Student: Which surface of the target does this nanobody cover? The target is an RpiR-family transcriptional regulator from Staphylococcus, possibly just one domain.

Target: MVLDHLINENFEQLTENDLHIMSIIHQHIDEMTSMKIHDLSLLTHTSISTIHRLVKKLGFEGYSDFKFLFKNGKS

Starting nanobody: EVQLVESGGGLVQPGGSLRLSCAASGYNFLLLDMGWYRQAPGKGREFVAAISPKGRTDYADSVKGRFTISRDNSKNTVYLQMNSLRAEDTAVYYCAASDIFGEEPDYWGQGTQVTVSS

Predicted starting complex, target first:
Amino acid sequence: MVLDHLINENFEQLTENDLHIMSIIHQHIDEMTSMKIHDLSLLTHTSISTIHRLVKKLGFEGYSDFKFLFKNGKS
Amino acid sequence: EVQLVESGGGLVQPGGSLRLSCAASGYNFLLLDMGWYRQAPGKGREFVAAISPKGRTDYADSVKGRFTISRDNSKNTVYLQMNSLRAEDTAVYYCAASDIFGEEPDYWGQGTQVTVSS
Repeated sequence: MVLDHLINENFEQLTENDLHIMSIIHQHIDEMTSMKIHDLSLLTHTSISTIHRLVKKLGFEGYSDFKFLFKNGKS
Repeated sequence: EVQLVESGGGLVQPGGSLRLSCAASGYNFLLLDMGWYRQAPGKGREFVAAISPKGRTDYADSVKGRFTISRDNSKNTVYLQMNSLRAEDTAVYYCAASDIFGEEPDYWGQGTQVTVSS
């Protein structure tokens, strides 16, 4: 899975809060294509800026770029 | 689904030690909070210890200082080192996992019996 690859490759730099966000994304993979950043912020109990920082840490330009991974409903 | 397989239970004298192991599969181990629970005859299942992916631990007051939870992320395995065992530690011990940080366990192992008896 691409999401599993991102977690494994970046594990050392991911915080507990980052892993919390990634775990929630993993559980909602089929919904990610329609998931607005604000909705993910509410679902994870984290700030929008925290999600932006995570996405950039993973090597993406922004949240929309990151969401492209989930276009087929699989990661 | 997550599959959890415990091992290491047995019979031990008071004051003795045991080490429990739990092998996990079917999910990314780096996303799992792992824990141990126990159930004595005629009692409900009670929390013993938990460990996060980055190694943050929590313990029930009754086991602090005697039990140590640890994990080896390269082996997808969580451990419970039990020292200074007492008769009241006699129970079936269950490995548990949560696939959502901070929630109640979603997945359980079959349990392994620990008996502390002279």

Tutor: A mostly helical face, where hydrophobic I7, F11 and L19 lie among polar residues such as D4, E16, S23, H26 and Q27. Numbering runs sequentially along each chain, without an antibody scheme. All structures and shifts in binding here are computed, and none is confirmed by measurement.

Student: I'm tempted to drop the first round's change, K54E. Would I miss a better binder?

Tutor: No, predicted binding declines sharply. K54, in CDR2, hydrogen-bonds to the backbone of target F11 and L14 and lies against F11, E16 and L19. The variant cannot be placed reliably. Glutamate probably fails because it cannot donate those bonds and brings negative charge toward E16.

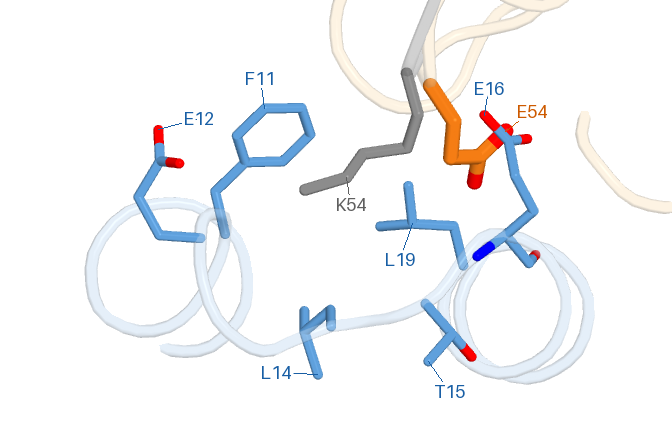
K54E laid onto the earlier pose near target F11, L14 and E16, with the old side chain gray, the new orange and target residues blue. Here and below, any dashes link polar atoms that lie close in one sampled model; the description keeps to bonds found in a majority of the models.

Student: Does binding survive Y27N/D99T intact?

Tutor: Yes, it is predicted to be about the same, so the starting design remains the current lead. In CDR1, asparagine only grazes target H26, where tyrosine rests against it. In CDR3, threonine keeps aspartate's hydrogen bonds to target S23 and Q27.

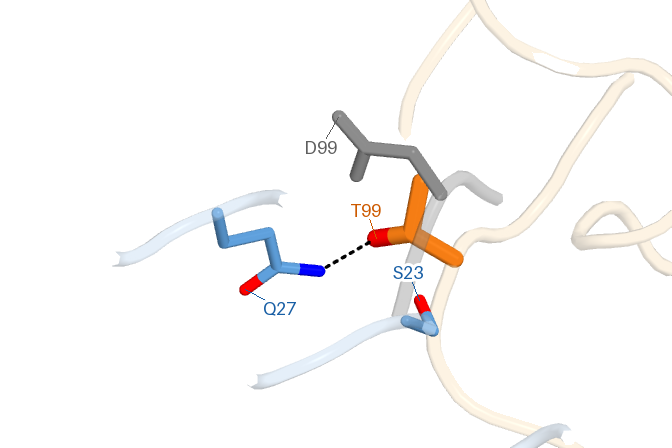
D99T beside target S23 and Q27.

Student: Might L30Q make this a weaker binder?

Tutor: Yes, far weaker in the prediction. L30, in CDR1, nestles against target I7, N8 and F11, and glutamine leaves no dependable pose. That largely greasy patch probably suits a polar amide poorly.

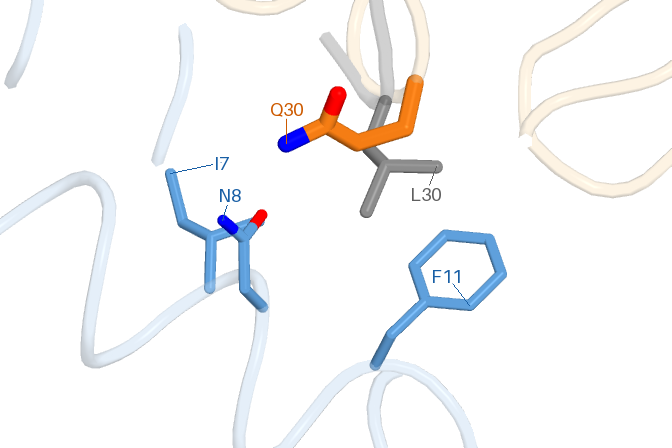
L30Q laid onto the earlier pose beside target I7, N8 and F11.

Student: How does E103T look for binding?

Tutor: Promising: modelled binding improves, making this the current lead. Neither residue at this CDR3 position contacts the target steadily, and binder P53 loses touch with target L19, so the contacts don't explain the gain.

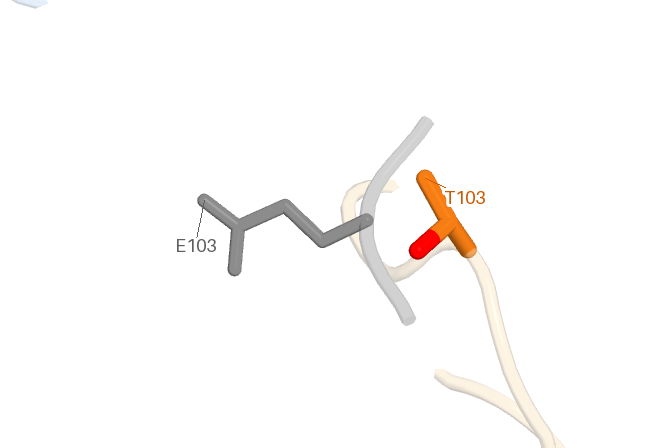
E103T, with no target residue close enough to draw.

Student: Would skipping Y27N on its own mean missing a better binder?

Tutor: No, computed binding declines. The contact with target H26 goes, although binder L31 gains one with target L19. The aromatic ring seems useful, and D99T may have offset its loss earlier.

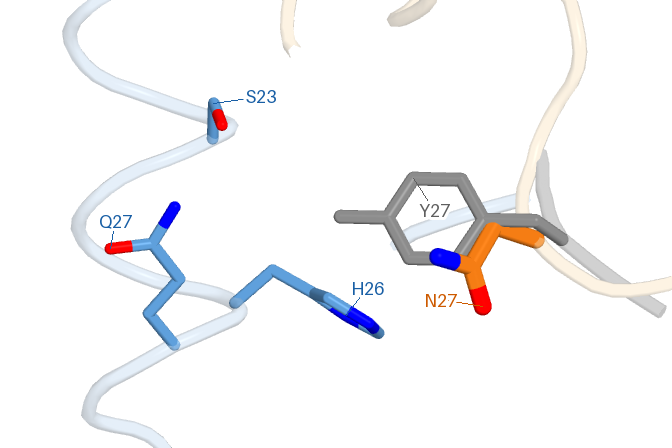
Y27N near target S23, H26 and Q27.

Student: Does binding survive L30W?

Tutor: No, it is predicted to weaken greatly. Leucine's fit against target I7, N8 and F11 gives way to an uncertain pose. Tryptophan is hydrophobic but bulky, so size probably matters here alongside polarity.

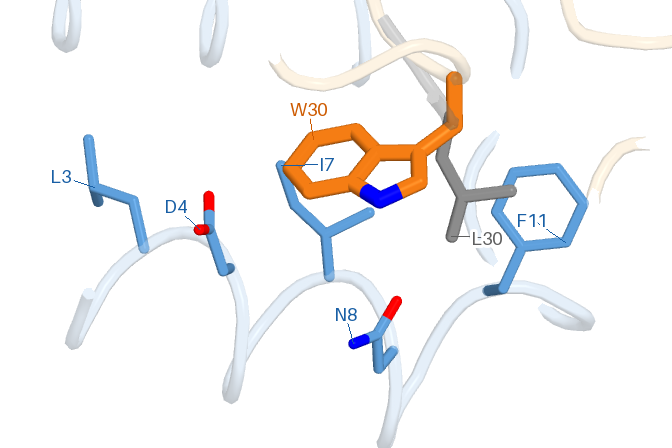
L30W among target D4, I7, N8 and F11.

Student: I was wondering whether Y27Q makes a weaker binder.

Tutor: Yes, weaker as modelled. Glutamine merely brushes target H26, and binder R56 loses a salt bridge to target E16. Neither amide seems to replace tyrosine's broad ring.

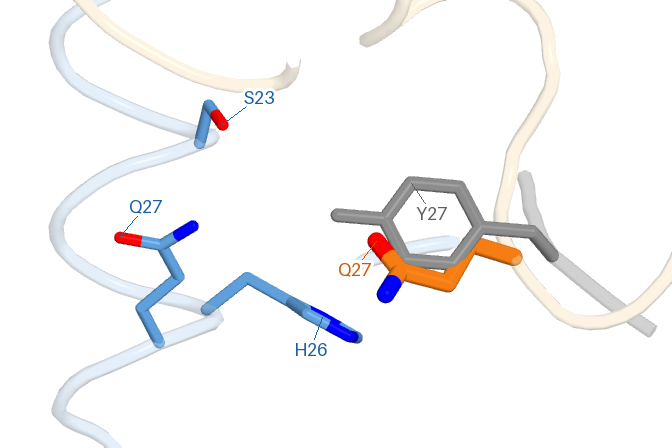
Y27Q near target S23, H26 and Q27.

Student: How does N28T/K54R look?

Tutor: Very poor; predicted binding deteriorates steeply, with no trustworthy pose. In the current lead, N28 hydrogen-bonds to target D4 and N8, and K54 to the target backbone. Even similar side chains may miss that geometry, but neither change can be blamed alone.

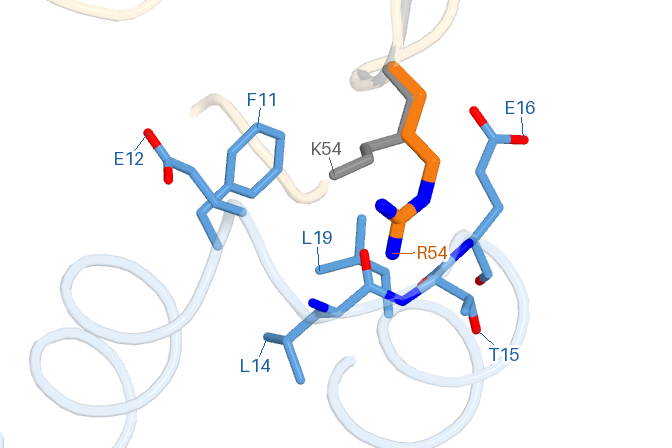
K54R laid onto the earlier pose near target F11, L14 and E16.

Student: I'm tempted to drop P53R. Would I miss anything?

Tutor: No, expected binding declines. This CDR2 position trades contact with target F11 for L19, while binder R56 settles against target E16. Proline's fit against F11, or its stiffening of the loop, may matter more.

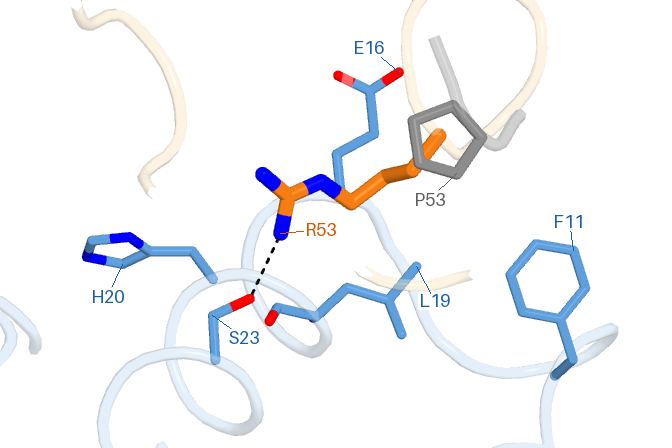
P53R near target F11, E16 and L19.

Student: Does binding come through F101G intact?

Tutor: Yes, and it is predicted to improve, so this becomes the current lead. Glycine gives up phenylalanine's contacts with target H20 and I24. Binder L31 replaces K54 against target L19, and binder I100 reaches target E16. Removing the ring perhaps lets CDR3 settle more comfortably.

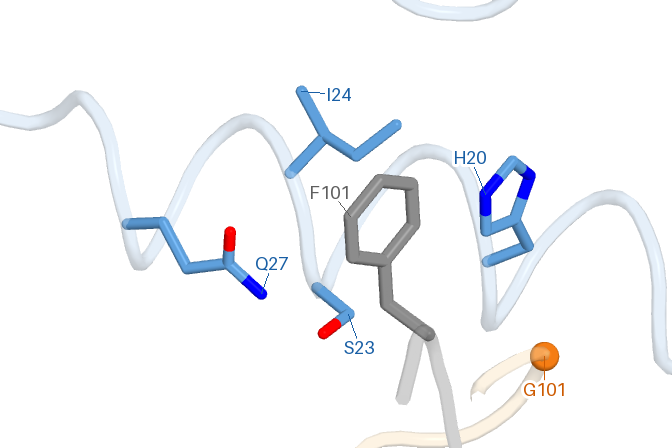
F101G beside target H20 and I24.

Student: Could you tell me if D99V weakens binding?

Tutor: It strengthens predicted binding, in fact, and is carried forward. Valine loses the hydrogen bond to target Q27 and only skims S23 and Q27. Binder I100 shifts from target E16 to S23, and binder K54 takes target L19 back from L31. Shedding a charge that is costly to bury may outweigh the lost bond.

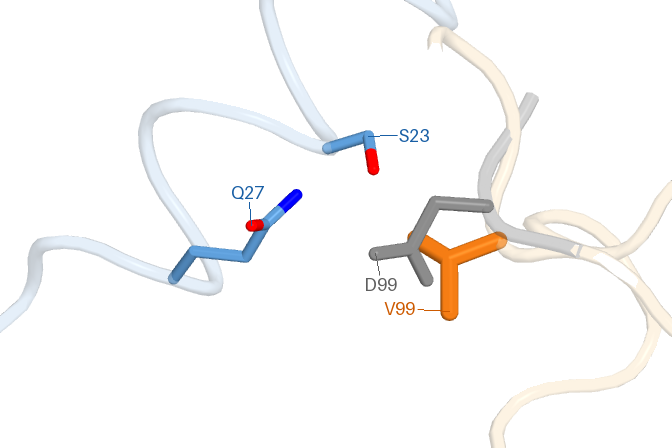
D99V beside target S23 and Q27.

Student: How does Y27F/N28Y look?

Tutor: Poor; computed binding falls a long way. Binder position 27 loses target H26, while Y28 swaps a hydrogen bond to target D4 for contact with M1, L3, D4 and H26. Binder I100 leaves target S23, and binder D33 comes near the like-charged target E16. The interface may be pushed out of register, though neither change is isolated.

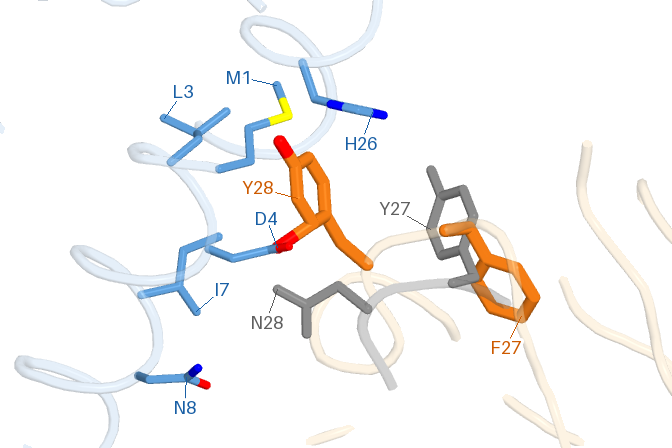
Y27F/N28Y among target M1, L3, D4 and H26.

Student: Would dropping D33N/S98E mean missing a better binder?

Tutor: Yes, keep it; it is predicted to bind better and becomes the current lead. Neither position, in CDR1 and CDR3 respectively, holds a steady target contact before or after. Binder V99 now leans on target Q27, and the backbone of binder I100 hydrogen-bonds to target S23 and Q27. Target E16 loses its bond to the binder's K54 backbone and its salt bridge with R56. Better seating of CDR3 may explain the gain, which belongs to the pair.

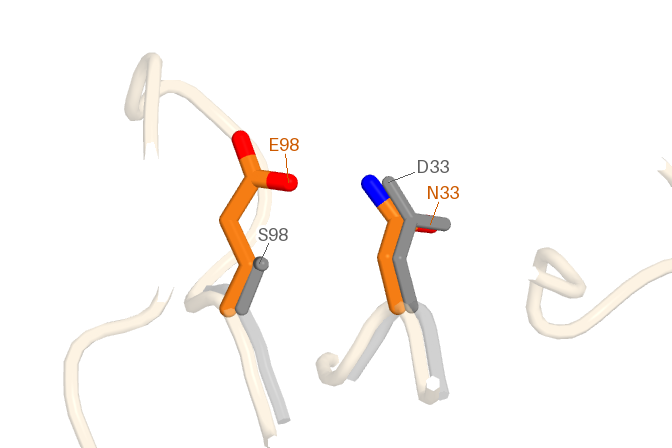
D33N/S98E, with no target residue close enough to draw.

Student: Does binding survive D106Q intact?

Tutor: Yes, it is essentially unchanged in the prediction. Neither side chain at this CDR3 position engages the target steadily, and the current lead keeps D106.

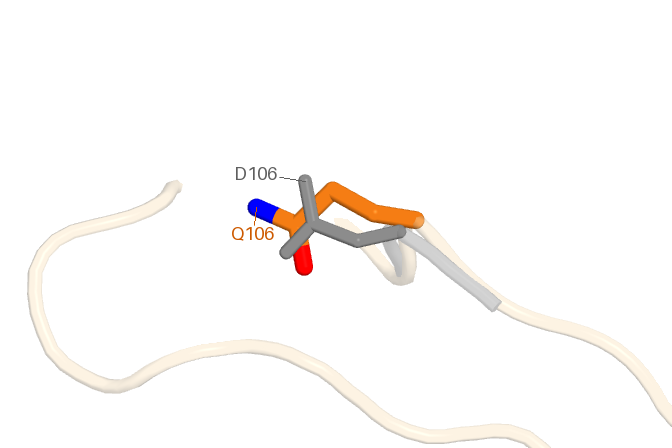
D106Q, with no target residue near enough to show.

Student: I was wondering whether S52H weakens the binder.

Tutor: Not weaker; stronger as modelled, and it joins the current lead. In CDR2, serine's hydrogen bond to target E16 gives way to histidine lying against it. Binder R56 also meets E16 and regains its salt bridge, which plausibly outweighs binder P53 and I100 losing target L19.

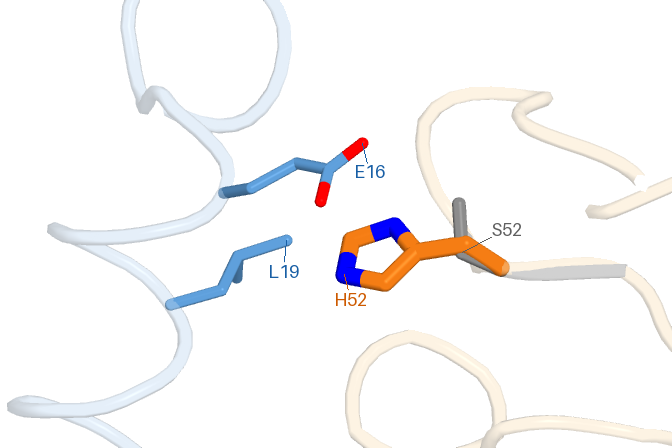
S52H beside target E16 and L19.

Student: How does I100T look for binding?

Tutor: Poor; predicted binding deteriorates greatly. Isoleucine rests on target H20 and S23, with backbone bonds to S23 and Q27, whereas threonine keeps only the S23 bond. Binder H52 and V99 also lose target E16 and Q27, respectively. The larger nonpolar side chain probably holds CDR3 in place.

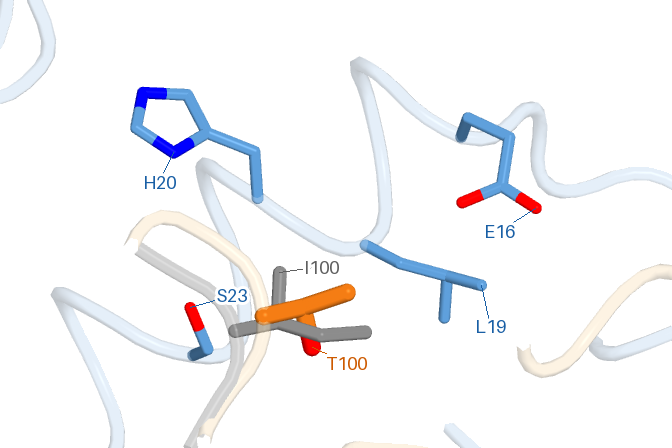
I100T near target L19, H20 and S23.

Student: If I drop G101L, do I miss a better binder?

Tutor: No, computed binding declines sharply. Leucine presses against target H20 and I24, which glycine hardly reaches, but binder H52 and R56 no longer nestle against target E16, and binder V99 leaves target Q27. Since glycine also beats phenylalanine, bulk here seems to displace better contacts.

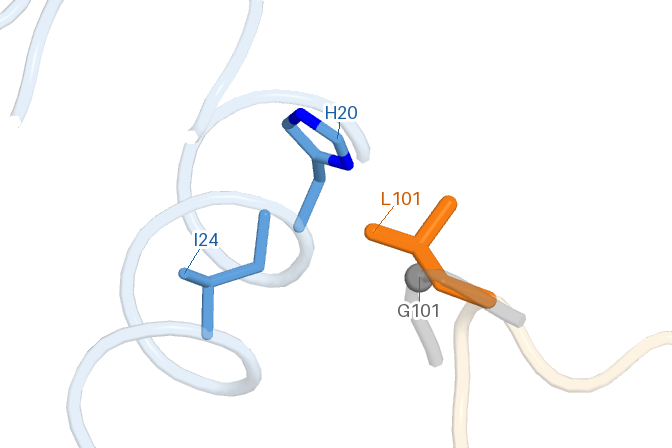
G101L beside target H20 and I24.

Student: Which design comes out best overall?

Tutor: The one carrying D33N/S52H/S98E/D99V/F101G/E103T. It is predicted to bind far better than the start, with a confidently modelled interface.

Final nanobody: EVQLVESGGGLVQPGGSLRLSCAASGYNFLLLNMGWYRQAPGKGREFVAAIHPKGRTDYADSVKGRFTISRDNSKNTVYLQMNSLRAEDTAVYYCAAEVIGGTEPDYWGQGTQVTVSS

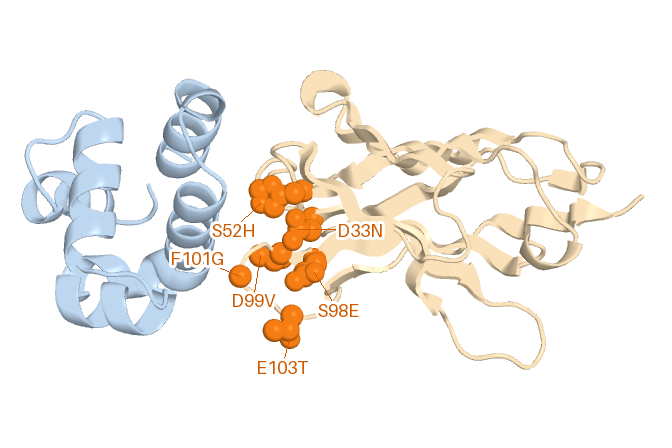
The final complex, target pale blue and binder pale orange, with side chains that differ from the start as orange spheres.

Student: So what does this target want from a binder?

Tutor: In CDR1, the predictions favor a medium-sized hydrophobic L30 against target I7 and F11, with tyrosine at 27 on target H26. The best design also retains L31 against target I7, S23 and H26, and N28 bonding to target D4 and N8. In CDR2, they favor P53 on target F11, K54 donating hydrogen bonds to the target backbone, and H52 with positive R56 around target E16. In CDR3, they favor nonpolar V99 and I100 along target H20, S23 and Q27, followed by tiny G101. T103 and the N33/E98 pair help without steady contact.

They disfavor, on the binder, an acid at 54, glutamine or tryptophan at 30, an amide as a lone change at 27, arginine at 53, threonine at 100 and bulk at 101, even when that bulk adds contacts of its own.